The target is a thioesterase with this sequence: MPESPTIVTVDLRWSDLDALRHVNNVQFLRLLEEARIKAFHEWFGPVRRSNGLLVAHAEIDYLDQLHFRGQAVAVHLWVSRVAGASFDTSYELYDSPESDAKLCARALTTQVAFDLTDQKPVRIPDDLREVLDAHSGPPVAMKRRGA

The starting design is a 63-residue minibinder: SFAFDSRFLDRMFEKGMTPEEMEQAFQKILEVFKEHGATEEQLKETREQFDRQLARYEELKNQ

A model of the two together, with the target as the first chain:
């Protein structure tokens, strides 16, 4: 985990619960997506010229149950790899924004910069790369990435 | 495994793309997913997701 990850608070809804009053595992991905959209809006606001980012890969490790307490969850996220046309985002999902929060999931997504005008992947431009580097940290420890 | 950002269709719409242009762009996106190891079944799932989102936009356009 980097020294200063972006922390996004995402509200839970009653429709997020399964019959056991836990957040449904399918909703974990929605919570991560909502956090990513908010973080990217903040990170890329001044340099937001790109017409699209594709999510070409996603992994999630479910570590613990996430209980609904009428509150928000916290997603910590950061950039963990930058390549020519793609970058990885690392995530930690916590059951609360409070200091005693429990880590419930780890995840990783790969985004590919895609130019809608030219209809192809493009090299990440230097101004976007600088923003990504400013939010960089070590890759989240996924169980299946031991190679 | 393979997904696209829920706002991706918004960006196509903001650019004023026609349905034909959106389909052309989507075919190129599938090529990118193939290059990243997507199986034929994953590509079919992605097509279904795109079609559902496009149908949703068509409903909103008719308001």
């Amino acid at each position: 985990m980097p020294e200063s990850p972006t922390i996004v608070t995402v509200d839970l809804r009653w429709s997020d619960l399964d019959a056991l009053r836990h957040v449904n595992n399918v909703q974990f991905l929605r919570l991560l997506e909502e956090a990513r959209i908010k973080a990217f809006h903040e990170w890329f606001g001044p340099v937001r010229r790109s017409n699209g980012l594709l999510v070409a890969h996603a992994e999630i490790d479910y570590l613990d149950q996430l209980h609904f307490r009428g509150q928000a969850v916290a997603v910590h996220l950061w950039v963990s790899r930058v390549a020519g046309a793609s970058f990885d985002t690392s995530y930690e999902l916590y059951d609360s924004p409070e200091s005693d929060a429990k880590l419930c999931a780890r995840a990783l997504t790969t985004q590919v910069a895609f130019d809608l005008t030219d209809q192809k992947p493009v090299r990440i431009p230097d101004d976007l790369r600088e923003v990504l580097d400013a939010h960089s940290g070590p890759p989240v420890a996924m169980k299946r990435r031991g190679a | 495994s393979f997904a696209f950002d829920s706002r991706f269709l918004d960006r196509m719409f903001e650019k004023g793309m026609t349905p034909e242009e959106m389909e052309q762009a989507f075919q190129k996106i599938l090529e990118v997913f193939k290059e990243h190891g997507a199986t034929e079944e994953q590509l079919k799932e992605t097509r279904e997701q795109f079609d559902r989102q496009l149908a949703r936009y068509e409903e909103l356009k008719n308001q």

The site centers on target strands bearing L53, L54, V55, A56, V112 and F114, flanked by L116, Q119 and a helix carrying E33, R36, I37 and F40. The binder lays its N-terminal loop along the strand containing target V55, while its first two helices cover the neighboring hydrophobic side chains. All structures and binding outcomes here are computed, with no measurements behind them. Each design is compared with the parent sequence, the best one so far.

In the starting binder, F2M+A3F+D5M sharply reduces predicted binding. In the parent, binder F2 rests on target A56, binder A3 forms a backbone hydrogen bond with target V55, and binder D5 sits near the like-charged target E33. The variant cannot be placed reliably, so the damage cannot be traced to a particular contact.

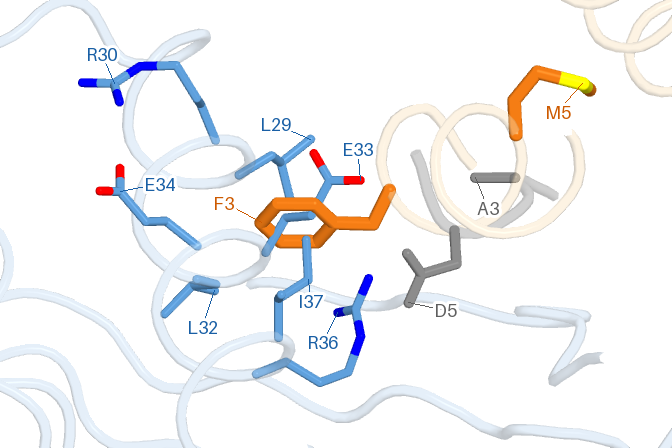
D5M and A3F are overlaid on the parent pose near target E33, R36 and I37, with old side chains gray, new ones orange and target residues blue. Only one of the repeated predictions is pictured each time, with dashes for its possible hydrogen bonds; a bond that most other predictions lack is treated as absent in the text.

Variant F2Y+F4N+R11Q+V32G shows a large loss in predicted affinity. No dependable binding mode emerges. Binder V32 had nestled against target L54, F114 and P121, and binder R11 against target N51. Glycine would remove the valine's packing and could weaken helix 2, though the other replacements may contribute.

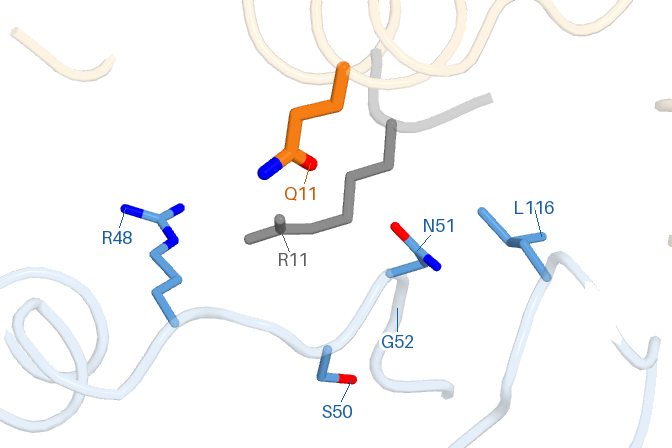
R11Q is overlaid on the parent pose near target R48, S50 and N51.

For Q24S+H36Y, predicted affinity improves, and this becomes the parent sequence. In helix 2, binder S24 hydrogen-bonds to target Q119, which the glutamine only grazed. Binder Y36 keeps the histidine's contact with target A56 and also reaches V112. The larger ring plausibly covers more hydrophobic surface, although either replacement could be responsible. Binder S1 meanwhile loses its backbone bond to target A58.

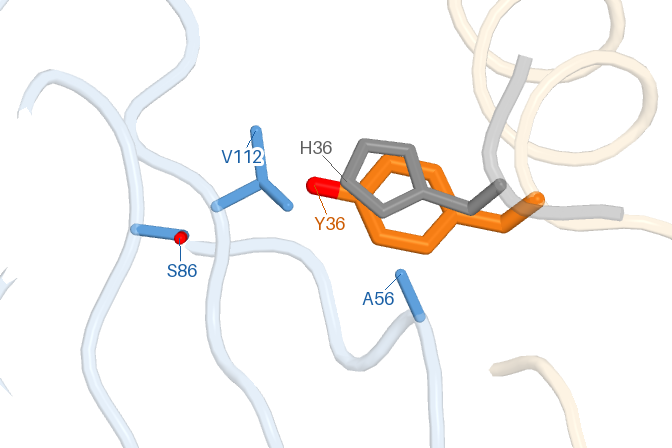
H36Y is shown with target A56, S86 and V112.

In this binder, D5E leaves predicted binding about the same. Where aspartate only brushed the surface, the longer glutamate forms a salt bridge with target R36, plus packing and a backbone hydrogen bond with target L53. It also approaches target E33, whose negative charge may offset those gains. The parent is kept.

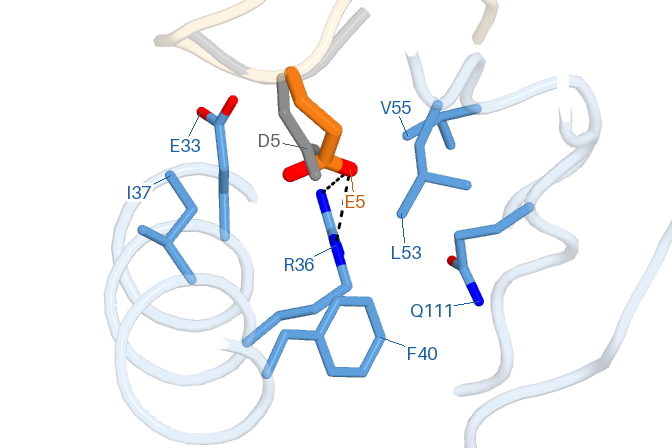
D5E is shown with target E33, R36 and L53.

Variant K28M+I29T suffers a large loss in computed affinity. In the parent, binder K28 lies against target F114 and Q119, and binder I29 against target L54 and F114. A small, polar threonine probably suits that greasy patch poorly, but the variant has no reliable pose and neither replacement is tested alone.

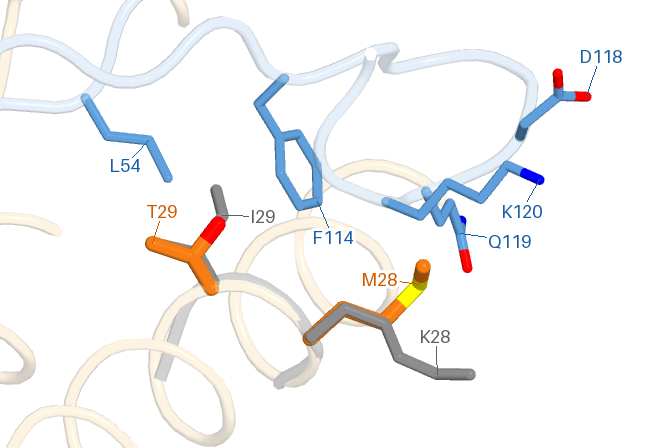
K28M and I29T are overlaid on the parent pose near target L54, F114 and Q119.

For A3G, modelled affinity improves, and the replacement is carried forward. This binder loop position makes the same backbone hydrogen bond to target V55 before and after, so the contacts do not explain the gain. Glycine's wider range of backbone angles may let the loop follow the strand more comfortably.

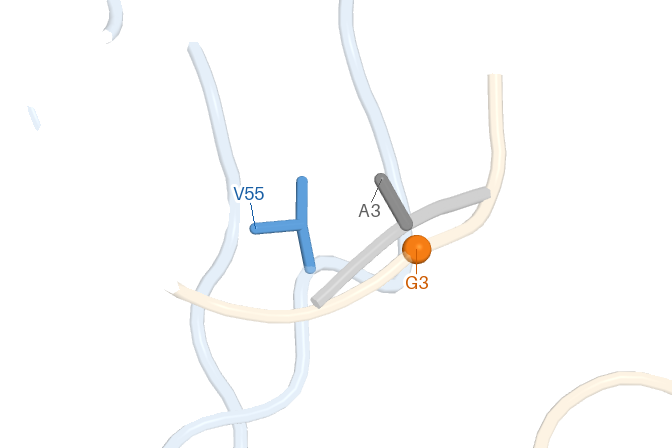
A3G is shown with target V55.

In the new parent, F2M+F8I+F33S greatly reduces predicted binding. Binder F8, in helix 1, had spanned target G52, L53, L54 and L116, whereas isoleucine reaches only L116. Binder S33 hydrogen-bonds to the backbone of target A56 but gives up target L54, and binder position 2 slides from target A56 to H57 and A58. The new contacts apparently cannot make up for the lost aromatic coverage.

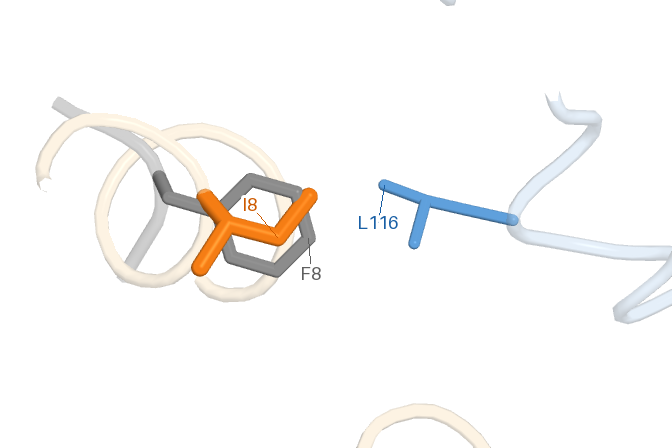
F8I is shown beside target L116, with the old binder overlaid on the new pose.

Variant G3A+F26L+Y36H+E58Q shows a loss in predicted affinity. Binder H36 no longer reaches target V112, binder A3 keeps the backbone bond, and binder positions 26 and 58 make no lasting target contact. The result fits the earlier gains with G3 and Y36, without separating the replacements.

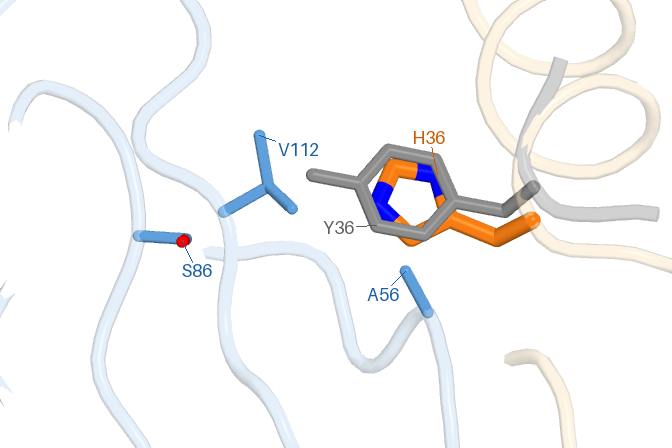
Y36H is shown with target A56, S86 and V112.

For S1F+K15Q+V32W, computed affinity declines steeply. Binder W32 picks up target A56 and V112 but loses F114, while binder Y36 loses target V112, suggesting that the bulky indole crowds its neighbor. Binder Q15 trades a hydrogen bond to target T117 for one to the backbone of target S50. Binder F1 adds packing on target V55 and A58, a reminder that new contacts need not mean a better design.

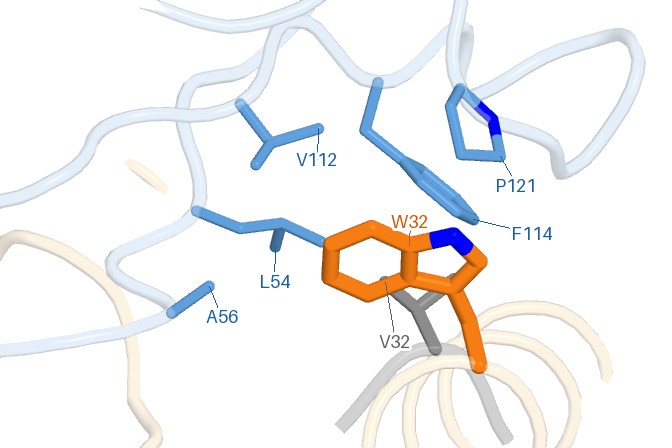
V32W is shown with target L54, A56, V112, F114 and P121.

In this binder, M12I+M17Y+A25L+Q42D boosts predicted binding, giving a new parent sequence. Binder A25 touched only target Q119, while leucine extends from helix 2 to target F114 and L116 as well, plausibly filling a hydrophobic gap. Binder I12 stays on target L116, binder Y17 largely withdraws from it, and binder D42 has no stable target contact. Elsewhere, binder F8 gains target F114, and binder K28 takes over from S24 in hydrogen-bonding to target Q119.

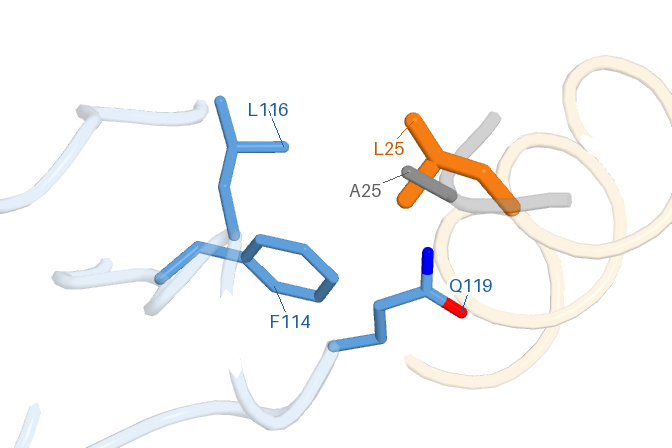
A25L is shown with target F114, L116 and Q119.

Variant S6V+R11K+I29V shows essentially no change in modelled affinity and is not kept. Binder V6 exchanges a backbone hydrogen bond to target E33 for packing on target I37. Binder K11 loses the arginine's bonds to the target backbone at R49, S50 and N51, while binder V29 still meets target L54 and F114. A smaller hydrophobic residue thus seems tolerable at position 29.

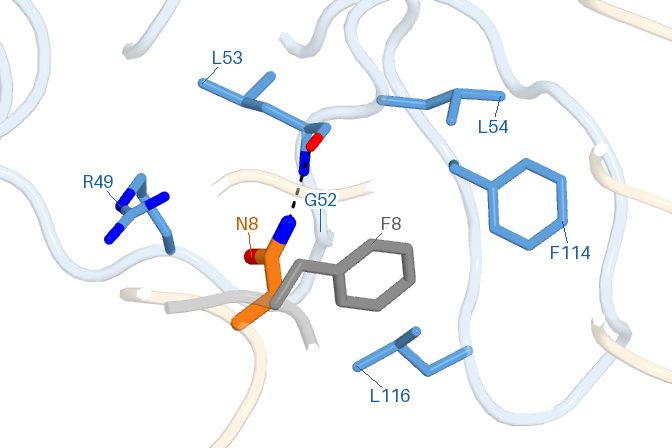
F8N is shown with target G52, L53, L54, F114 and L116.



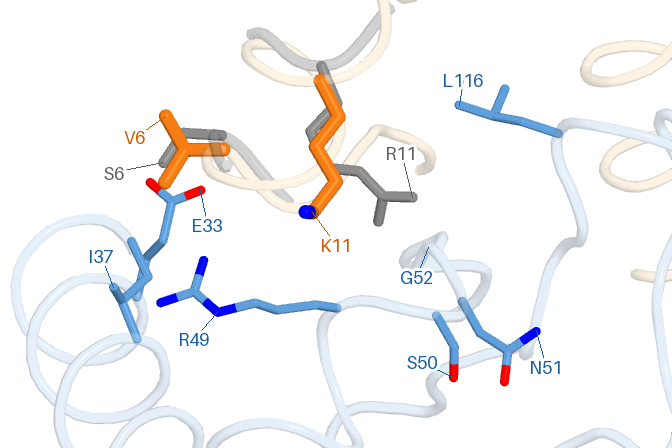
R11K and S6V are shown with target E33, I37, R49, S50 and N51.

Against that same parent, F8N+S24R+F33V causes a steep decline in predicted affinity. The variant has no trustworthy placement. It removes the binder rings at positions 8 and 33, both of which covered target L54, while binder S24 had no stable target contact. Losing those rings is the likeliest cause, as in F2M+F8I+F33S.

In this binder, S6V alone does not appreciably alter predicted binding. Packing on target I37 again replaces the backbone bond to target E33, apparently an even trade, and the parent retains serine.

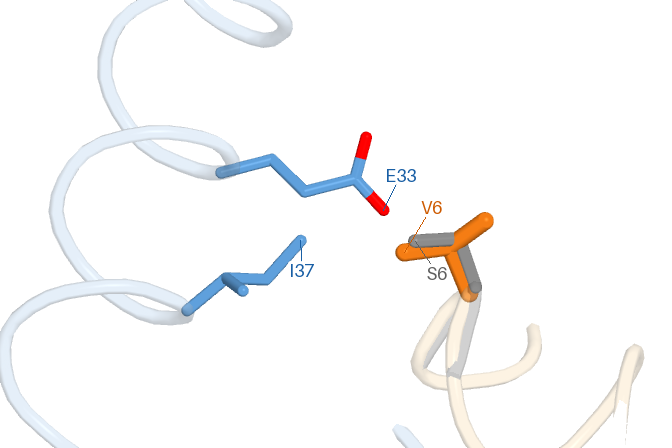
S6V is shown with target E33 and I37.

Variant I12M shows a loss in computed affinity. Methionine only skims target L116, where isoleucine packed, and binder L25 also loses its hold on that residue. This reversal isolates position 12 and suggests that the branched, less flexible isoleucine helps organize the cluster around target L116.

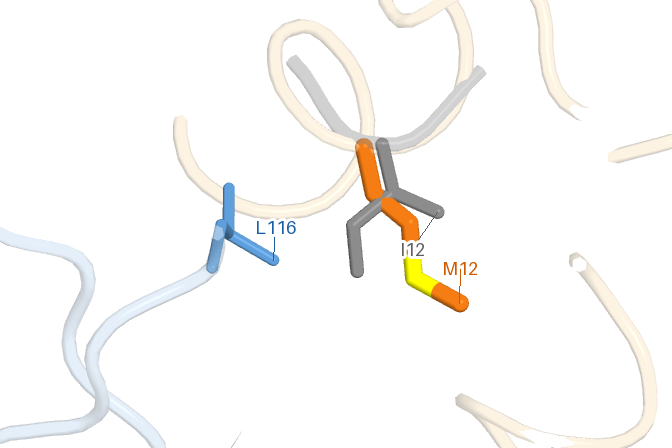
I12M is shown with target L116.

For F2H+S6L+R11M+K28G, predicted affinity falls sharply. No convincing complex forms in the model. The replacements remove the binder side chains that hydrogen-bonded to the target R49–N51 backbone and to target Q119, and they put glycine in helix 2. The R11 bonds were lost earlier without a net penalty, so their loss is probably not the whole explanation.

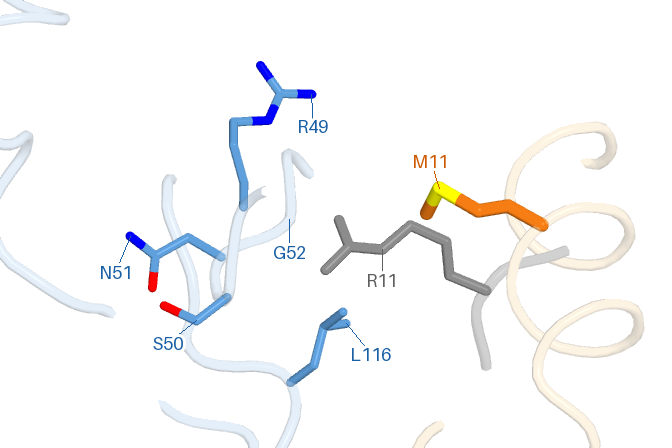
R11M is shown with target R49, S50 and N51.

In this binder, F4D+D5P+K28H+I29R greatly reduces modelled binding. The pose is uncertain, but the parent offers clues. Binder F4 and I29 both lie against target L54, where charges would be costly to bury. Proline also lacks an amide hydrogen and could disrupt the backbone pairing of binder position 5 with target L53.

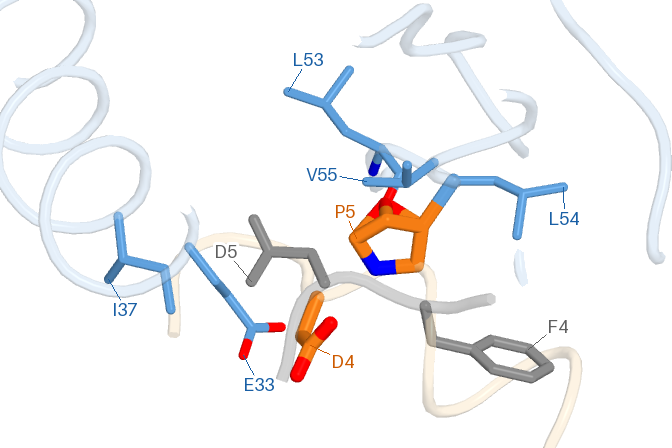
D5P and F4D are shown with target E33, L53, L54 and V55.

Variant D5E+R7G+E41Q shows a gain in predicted affinity and becomes the parent sequence. Binder E5 keeps the backbone bond to target L53, packs against target R36, F40 and L53, and forms a salt bridge with that arginine, without the aspartate's close approach to target E33. Binder R7 had only grazed target I37, and neither G7 nor Q41 makes a lasting contact. Since D5E alone was neutral in an earlier parent, any benefit may depend on its surroundings, perhaps a loop loosened by G7.

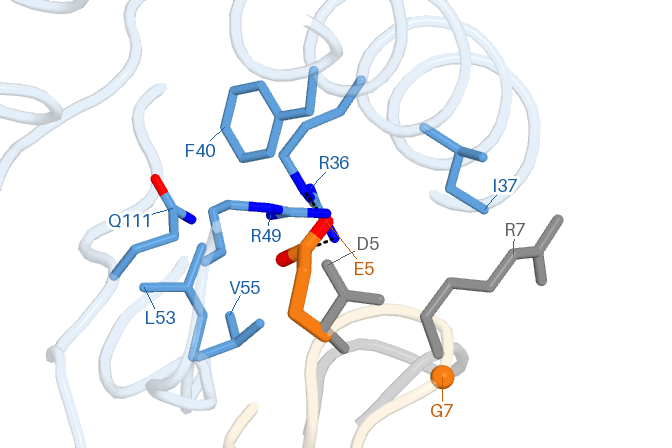
D5E and R7G are shown with target R36, I37, F40 and L53.

For R11K+K15L+E21K, computed affinity declines steeply. Binder K11 gives up bonds to the backbone of target S50 and N51 and joins binder L15 on target L116, while binder K21 brushes target Q119. Binder F8 loses target F114, and binder K28 loses its bond to target Q119. R11K was tolerated in another combination, so this wider rearrangement may matter more.

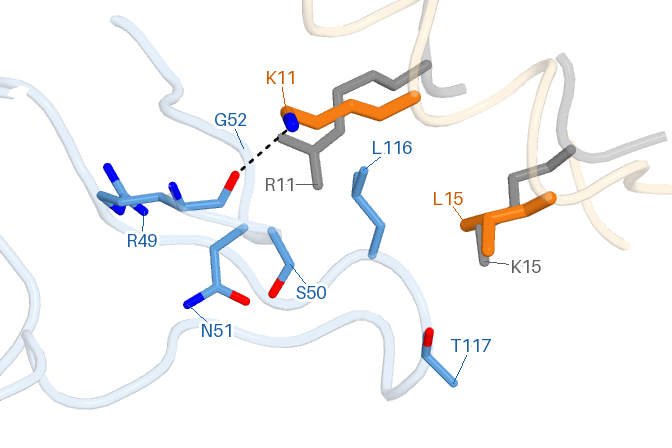
R11K and K15L are shown with target S50, N51, L116 and T117.

In this binder, G3S+I12V+F33I sharply reduces predicted binding. Binder S3 and V12 keep the contacts of their predecessors, but binder I33 loses target L54 and retains only A56. The pose shifts, with binder E5 losing its packing on target R36 and F40, and binder F8 leaving target L53. The missing ring may unseat the binder, although positions 3 and 12 are also sensitive on their own.

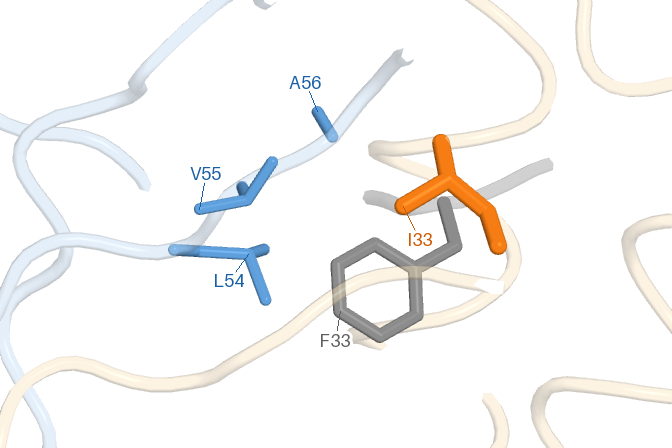
F33I is shown with target L54, V55 and A56.

The best design, predicted to bind far better than the start, carries A3G+D5E+R7G+M12I+M17Y+Q24S+A25L+H36Y+E41Q+Q42D: SFGFESGFLDRIFEKGYTPEEMESLFQKILEVFKEYGATEQDLKETREQFDRQLARYEELKNQ

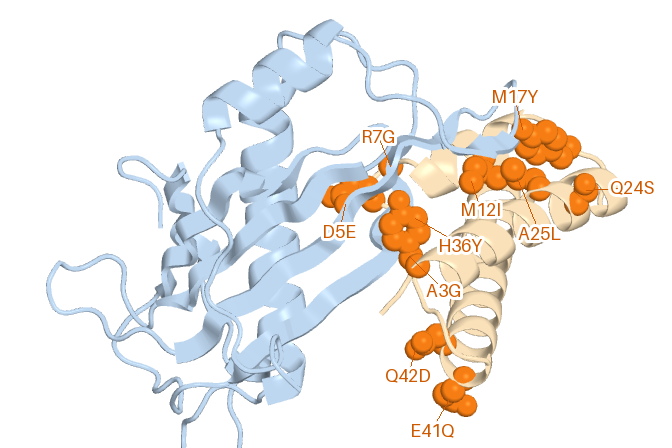
The whole final complex is shown with the target pale blue, the binder pale orange and side chains that differ from the start as orange spheres.

The predictions favor a binder that covers target L54, F114 and L116 with well-fitted hydrophobic side chains: aromatic rings at binder positions 8 and 33, isoleucine at 12, leucine at 25, and modest aliphatic residues at 29 and 32. Tyrosine at binder position 36 extends that cover to target V112. They also favor a loop that pairs its backbone with target L53 and V55, with glycine at binder position 3 and, in a suitable context, glutamate at 5 reaching target R36. Only G3 and I12 show a benefit in isolation, and the other preferences are inferred from combined replacements.

Binder position 6 accepts serine or valine about equally. The predictions disfavor designs that shrink the rings at 8 and 33, put polar or charged residues against target L54, or place glycine or tryptophan at binder position 32.